# Mutating an antibody Fv against a DUF952 protein

The target is a DUF952 domain-containing protein from Microbacteriaceae, possibly just one domain of it.

Target sequence: MDVICHVAIEDDWEMSRGFGQYEVSKRGVPLDDAGYVRATTPERVAEVVRDGYADLSLPLLRIDLSLAGLERAGVPVEWHDGDPRVVGPIPMDPDVVVGEEPLKP

Starting Fv: VH: QVQLVQSGAEVKKPGASVKVSCKASGYTFTDYFIHWVRQAPGQGLEWVGWINQGKPRFFYAQKFRGRVTMTRDTSISTAYMELSRLRSDDTAVYYCARLEPKPGGGALSYWGRGTLVTVSS VL: QAVLTQPPSVSGAPGQRVTISCTGSSSSTGFGNIIHWYQQLPGTAPKLLIYGNDQRASGVPDRFSGSKSGTSASLAITGLQAEDEADYYCQSADFSAKQMVFGGGTQLTVL

Modelled complex:
């Protein structure tokens, strides 16, 4: 079934797990500033890492989010030129967060 | 069945330290976070901090930084909270609770029965 | 400075409906926080009652329900029973302030 992906810095993700929800849009940009959590499609993950994270030595994660799970959780997803945006915090909910995999640049 | 068994009541004098334990069973200890929450007599719940049971990561409420230390021993599935330089307003029941990843975000689904710490001269 | 405000007390007769409000400032994002509710019976530890604004925890009767609109959440109890006499706490995470926030608690009395 359809998923969208978020590229997370591992430390940001682990801090968010301690509080039960995730509020980071992208590298160095909180949800509060952007208005959304930046996401992408599975096939574009490598491009996102290359274009925005290649100079980082910090561990990164690929976070897979269920579109159906986000809908059931009441978290809107907006699409801008084929790029998904999660409009709200990502709950630490196994119905929403369906994958957490290390990324290598 | 998930259980969190806490150490017994403590009576301490001002200036001392206390270390409360929380022994977990019924789940894979290293997969979860433990939160510590206290409740002074007749008062509400106050968050103290959390510790990741599987990694050396923790975060303390600002009020307690410099006085609280949270640790764990994975070999005996036990989390600890130590509070130093005790004063009378630290008198409270101290709870451990496991953060559960739930639909709609993490929630404190399982609680220990609490440890009463009394600080008096 | 996140604060969750609850009335200090509410009361109701057996069989009645009561509601307990929980009003907070906006979350760090302005999207509102997810609210959980805990029941604390006298002399016991808190117990998770409602999570994710409106989901009942395992074993919680369906006469307990939660809702949220904007920055205001509500716990409703219908068919009020004597054993519902307890303290009730709402709780949220404030990620920008990096803290878990509990409401001040509401003492429910069944008359």
């Amino acid at each position: 079934m359809d998923v969208i992906c978020h590229v997370a810095i591992e430390d940001d993700w682990e801090m968010s797990r301690g509080f039960g929800q995730y509020e980071v849009s992208k590298r160095g940009v909180p949800l509060d500033d952007a208005g959304y959590v930046r996401a992408t499609t599975p096939e574009r993950v490598a491009e996102v890492v290359r274009d925005g994270y290649a100079d980082l030595s910090l561990p990164l994660l690929r976070i897979d989010l269920s579109l159906a799970g986000l809908e059931r959780a009441g978290v809107p997803v907006e699409w801008h030129d084929g790029d998904p945006r999660v409009v709200g915090p990502i709950p630490m909910d196994p119905d929403v967060v369906v994958g957490e995999e290390p990324l290598k640049p | 069945q998930v259980q969190l068994v806490q150490s017994g009541a403590e009576v301490k004098k001002p200036g001392a330290s206390v270390k409360v334990s929380c022994k977990a069973s019924g789940y894979t200890f290293t997969d979860y976070f433990i939160h510590w929450v206290r409740q002074a007599p007749g008062q509400g719940l106050e968050w103290v901090g959390w510790i990741n049971q599987g990694k050396p990561r923790f975060f303390y409420a600002q009020k307690f930084r410099g006085r609280v230390t949270m640790t764990r021993d994975t070999s005996i599935s036990t989390a600890y909270m130590e509070l130093s330089r005790l004063r009378s307003d630290d008198t409270a029941v101290y709870y451990c609770a496991r953060l559960e990843p739930k639909p709609g975000g993490g929630a404190l689904s399982y609680w220990g029965r609490g440890t009463l710490v009394t600080v008096s001269s | 400075q996140a604060v969750l405000t609850q009335p200090p007390s509410v009361s109701g007769a057996p069989g009645q409906r009561v509601t307990i409000s929980c009003t907070g400032s906006s979350s760090s994002t302005g999207f509102g926080n997810i609210i959980h509710w805990y029941q604390q019976l006298p002399g016991t530890a808190p117990k998770l009652l409602i999570y994710g604004n409106d989901q009942r925890a395992s074993g919680v009767p369906d006469r307990f329900s939660g809702s949220k609109s904007g920055t205001s959440a509500s716990l409703a109890i219908t068919g009020l029973q004597a054993e519902d006499e307890a303290d009730y706490y709402c709780q949220s995470a404030d990620f920008s302030a990096k803290q878990m926030v509990f409401g001040g608690g509401t003492q429910l009395t069944v008359l």

The site centres on target M15, G18 and F19, in a helical stretch bordered by loops and acidic residues. Binder residues are marked HC (heavy chain) or LC (light chain) and numbered sequentially along each chain, without an antibody numbering scheme. Every structure and effect described here comes from computational prediction, with nothing measured.

## HC L99Y / LC Q99V

With HC L99Y/LC Q99V, the design ranks lower than the start. In CDR-H3, leucine rests against target G18, whereas tyrosine lies against target G20. LC position 99 only grazes target F19 before and after, and LC F31 loses target L31 and G35. Neither mutation can be blamed alone.

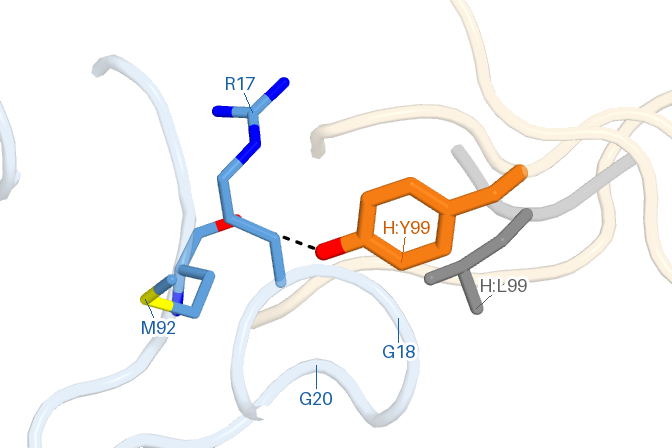
HC L99Y is shown with the old side chain in gray, the new one in orange, and target R17, G18, G20 and M92 in blue. Each close-up shows one of several predicted models, with close polar atoms joined by dashes; a bond that most other predictions lack is treated as absent in the text.

## HC G106N

HC G106N, in CDR-H3, also ranks lower than the start. Asparagine sits against target G20, which glycine hardly reaches, but LC F31 loses target L31, G35 and G88. The added side chain may disturb how the neighbouring loops fit.

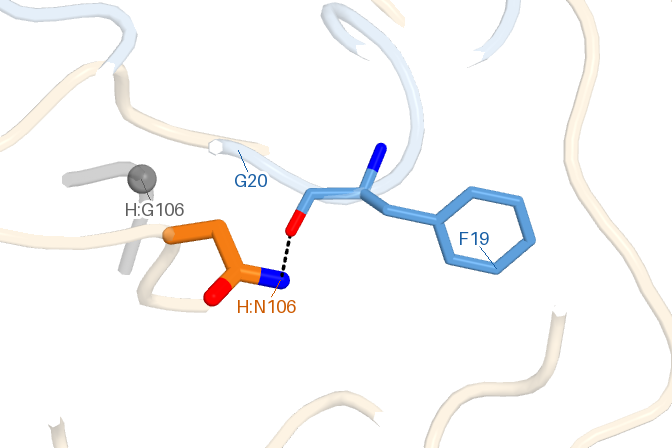
HC G106N is shown beside target F19 and G20.

## HC L99S

HC L99S lowers the ranking, so the start remains the running best. Serine keeps little of leucine's contact with target G18, suggesting that this position needs nonpolar bulk. Elsewhere, HC K102 gains target P94, while LC F31 loses target L31, G35 and G88.

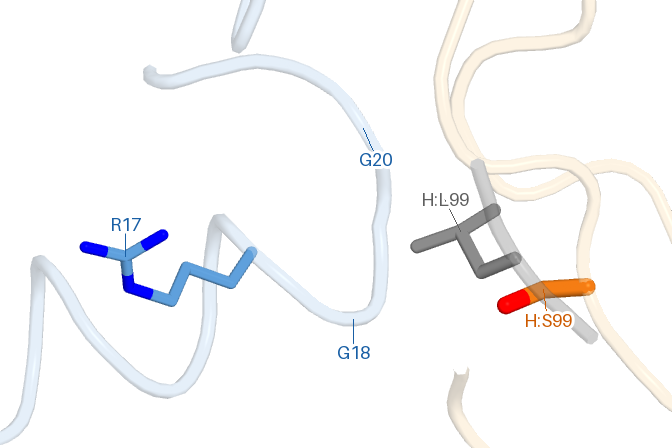
HC L99S is shown with target R17, G18 and G20.

## HC P103F

The HC P103F design ranks about level with the start and is not kept. The CDR-H3 proline lies against target D93, while phenylalanine finds no lasting partner. A new hydrogen bond between the backbones of HC G106 and target F19 may offset this, along with LC F31's loss of target G35 and G88.

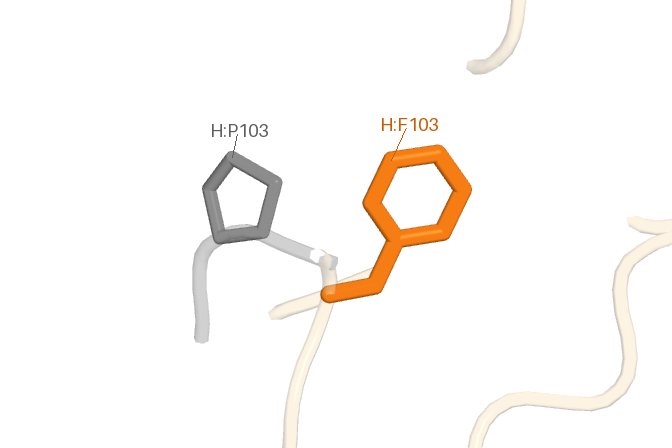
HC P103F is shown with the old binder overlaid on the new pose and no target residue near enough to draw.

## HC H35K

HC H35K ranks far lower than the start. The CDR-H1 histidine hydrogen-bonds to the backbone of target G18; with lysine, the Fv cannot be placed reliably at all. A long, charged side chain probably cannot reproduce that bond and is costly to bury among the surrounding aromatic rings.

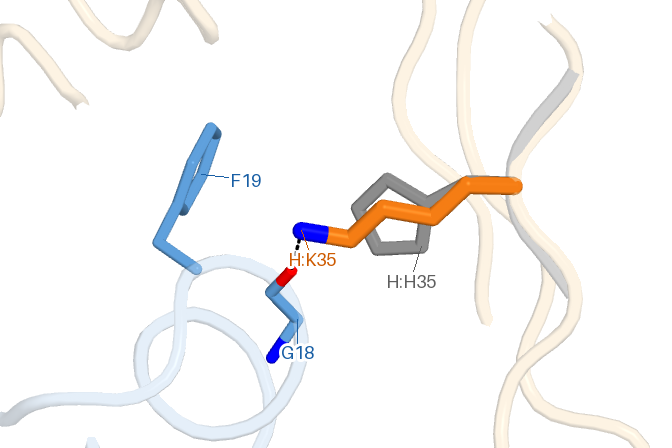
HC H35K is shown next to target G18 and F19.

## LC F95M

LC F95M ranks higher than the start and becomes the running best. In CDR-L3, phenylalanine touches target M15, S16, E23 and V24. Methionine keeps target S16 and E23 and trades the others for target F19 and Q21, while LC A93 also reaches target Q21. A flexible side chain may follow this helix-to-loop junction better than a rigid ring.

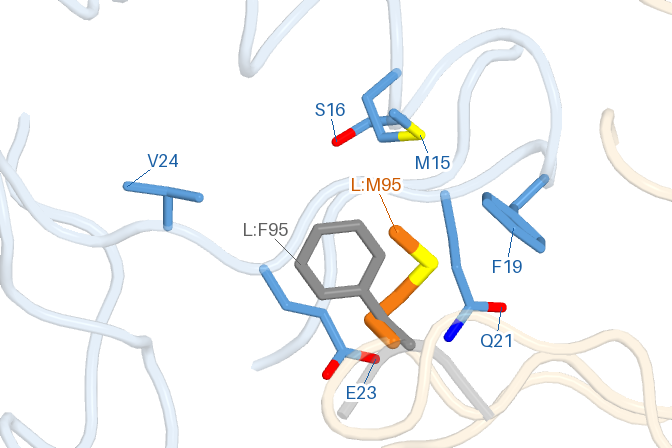
LC F95M is shown among target M15, S16, F19, Q21, E23 and V24.

## HC K102H

Adding HC K102H leaves the ranking essentially unchanged, and it is not carried forward. In the running best, this CDR-H3 lysine rests on target P94; histidine only brushes target P91 and D93, and LC F31 loses target V87. The lost contacts appear to matter little.

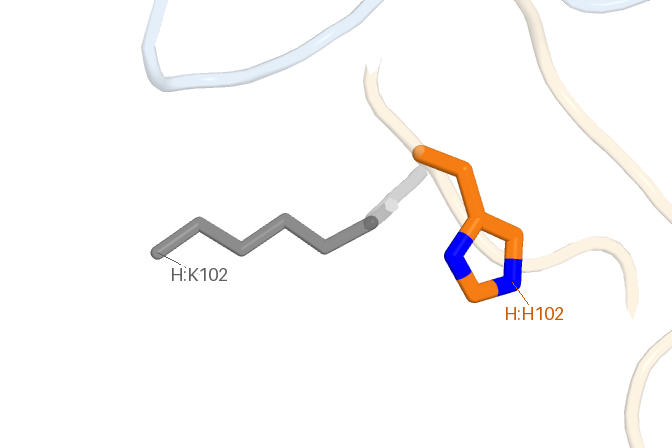
HC K102H is shown with the old binder overlaid on the new pose and no target residue within drawing range.

## LC F31T

The LC F31T design ranks alongside the running best, which stays as it is. The CDR-L1 phenylalanine spreads over target L31, G35, V87 and G88, while threonine retains only target L31. Despite its breadth, this patch seems to contribute little.

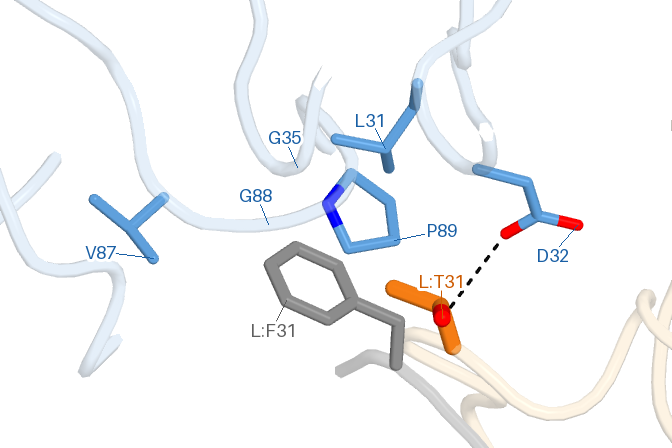
LC F31T is shown facing target L31, D32, G35, V87, G88 and P89.

## LC F31P

LC F31P likewise ranks about the same and is set aside. Proline loses all of phenylalanine's steady contacts with the target. This also casts doubt on lost LC F31 contacts as the reason earlier designs rank lower.

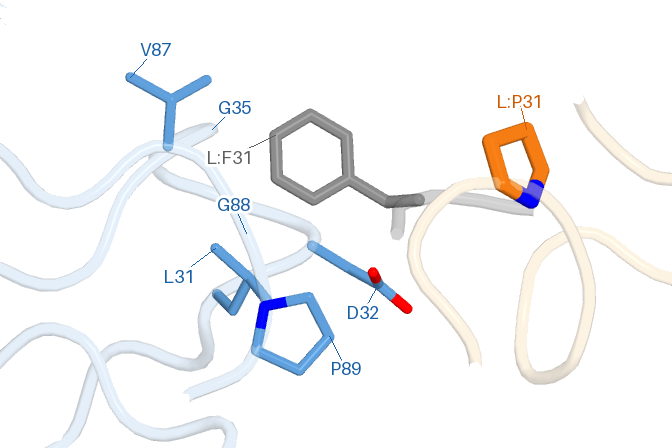
LC F31P is shown with target L31, D32, G35, V87, G88 and P89.

## HC G105L / LC M95N

Together, HC G105L/LC M95N rank about even with the running best, and neither is kept. HC G105 skims target G20, M92 and D93; leucine there touches target P91 and forms a backbone-to-backbone hydrogen bond with target G20.

Compared with methionine, LC N95 gives up target F19, keeps target E23, and hydrogen-bonds to target S16 and the backbone of target Q21. LC A93 loses target Q21. Gains and losses may cancel, but the two mutations' effects cannot be separated.

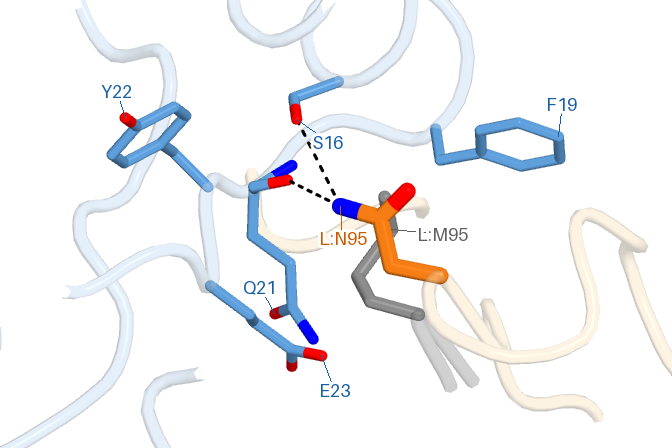
LC M95N is shown among target S16, F19, Q21, Y22 and E23.

## HC L99F / LC I34F

HC L99F/LC I34F ranks higher, and both mutations join LC F95M in the running best. HC position 99 moves its contact from target G18 to target F19 and G20. In CDR-L1, LC position 34 keeps target P91 but releases target Q21. HC K55 settles against target E14, while LC F31 loses target L31 and G35, and LC A93 loses target Q21.

Aromatic rings generally fit well against phenylalanine and proline, so either mutation could be responsible. The earlier tyrosine at HC 99 differs by a hydroxyl, which may be awkward to bury, but it also has a different companion mutation.

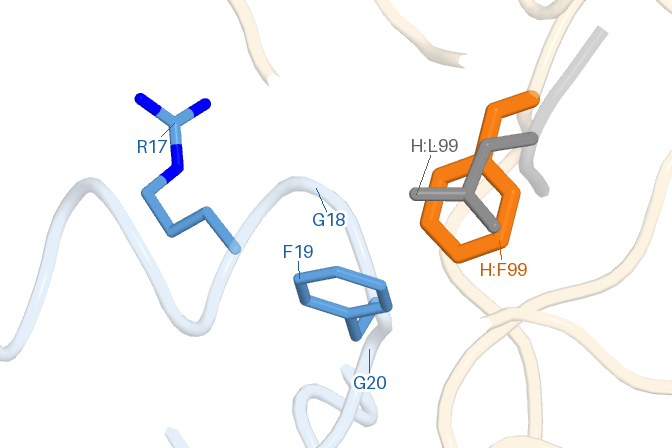
HC L99F is shown beside target R17, G18, F19 and G20.

## HC N52D

The ranking holds steady with HC N52D, which is not retained. The CDR-H2 asparagine barely meets target E14 and R17, and aspartate puts a negative charge near target E14. HC K55 stops resting against that glutamate, while HC F99 gains target G18. Any repulsion seems mild or compensated.

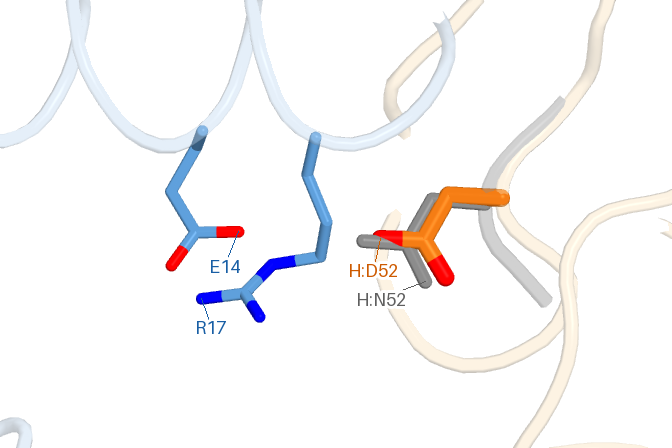
HC N52D is shown near target E14 and R17.

## LC S96R

With LC S96R, the design ranks higher and becomes the running best. The CDR-L3 serine has no consistent target contact, whereas arginine forms a salt bridge with target D32. Its reach and positive charge probably explain the gain. LC A93 also regains target Q21, and HC K55 loses its packing against target E14.

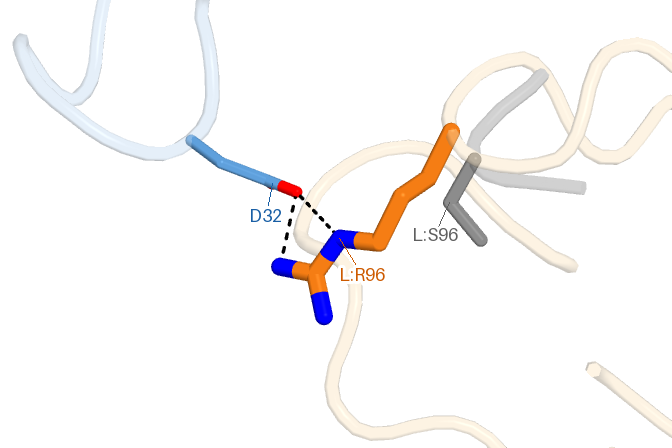
LC S96R is shown with target D32.

## HC G105D

HC G105D ranks far lower than the running best and is dropped. By this stage, the backbones of HC G104 and G105 both hydrogen-bond to target D93. Aspartate brings a like charge close to that residue, and both bonds disappear, plausibly through repulsion. LC A93 also loses target Q21. New contacts of HC F99 with target G18 and HC K102 with target P94 do not compensate.

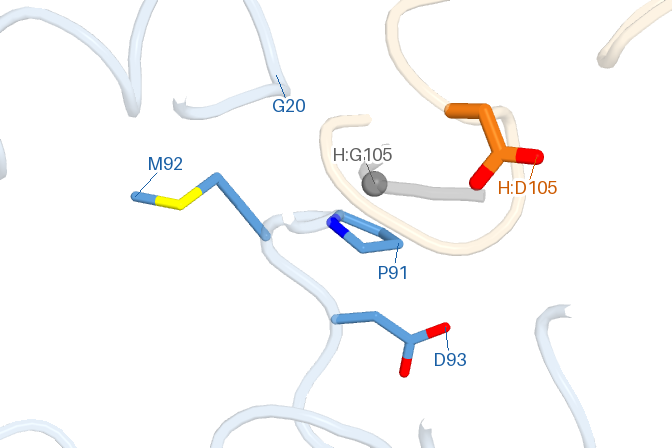
HC G105D is shown beside target G20, P91, M92 and D93.

## LC G30W

LC G30W ranks much like the running best and is left out. The CDR-L1 glycine's backbone hydrogen bond to target Q21 gives way to tryptophan lying across target L31, V87, G88 and P89. This may be an even trade, and it echoes the indifference of this patch to mutations at LC 31.

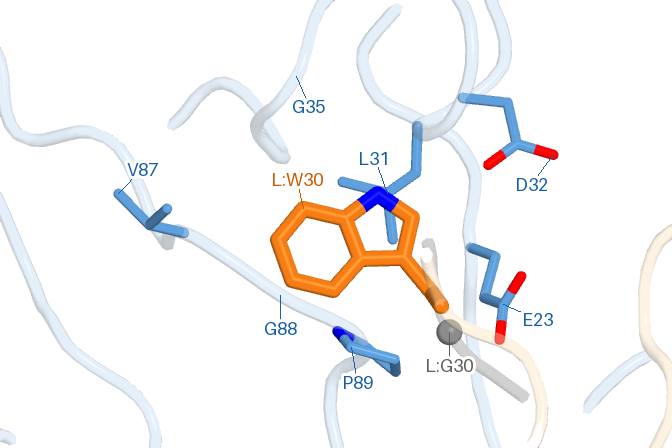
LC G30W is shown with target E23, L31, D32, G35, V87, G88 and P89.

## HC W50H / HC G105V

The HC W50H/HC G105V design ranks far lower than the running best. In CDR-H2, histidine keeps tryptophan's contacts with target M15, G18 and F19 and adds a hydrogen bond to the backbone of target M15. Valine only grazes target G20 and Q21, and HC 104 and 105 both lose their bonds to target D93.

The Fv shifts: HC F59 leaves target F19 and LC F34 leaves target P91, while HC H35 meets target F19 and HC R57 pairs with target E10. The smaller ring, the disturbed loop or both could account for the fall.

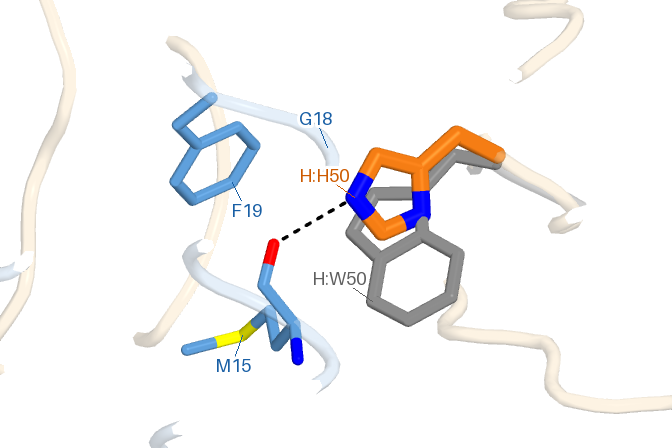
HC W50H is shown with target M15, G18 and F19, with the old binder overlaid on the new pose.

## The final design

The best design carries HC L99F and LC I34F/F95M/S96R. It ranks far higher than the start, and its interface is predicted with confidence.

Final Fv: VH: QVQLVQSGAEVKKPGASVKVSCKASGYTFTDYFIHWVRQAPGQGLEWVGWINQGKPRFFYAQKFRGRVTMTRDTSISTAYMELSRLRSDDTAVYYCARFEPKPGGGALSYWGRGTLVTVSS VL: QAVLTQPPSVSGAPGQRVTISCTGSSSSTGFGNFIHWYQQLPGTAPKLLIYGNDQRASGVPDRFSGSKSGTSASLAITGLQAEDEADYYCQSADMRAKQMVFGGGTQLTVL

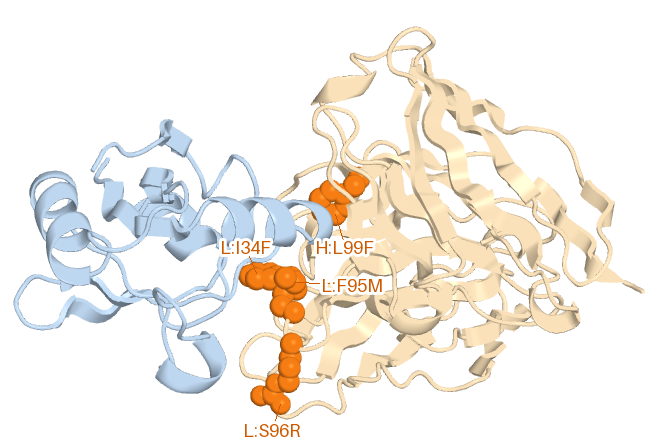
The final complex is shown with the target in pale blue, the binder in pale orange and the mutated side chains as orange spheres.

## What this target wants

The predictions favor a largely aromatic cradle around target M15, G18 and F19, built from HC F33, W47, W50 and F59, with HC H35 bonding to the target backbone. Alongside it, they favor methionine over phenylalanine at LC 95, and phenylalanines at HC 99 and LC 34, supported only as a pair.

At the acidic rim, they favor arginine at LC 96 for target D32, complementing the salt bridges of HC K55 and R57 to target E14 and D11. Glycines at HC 104 and 105 offer their backbones to target D93, although leucine at HC 105 is tolerated in an earlier paired design that has no such bonds to lose.

The predictions argue against lysine at HC 35, aspartate at HC 105, serine at HC 99, asparagine at HC 106, and the pairs HC W50H/HC G105V and HC L99Y/LC Q99V. Large rings at LC 30 or 31 bring no evident predicted benefit.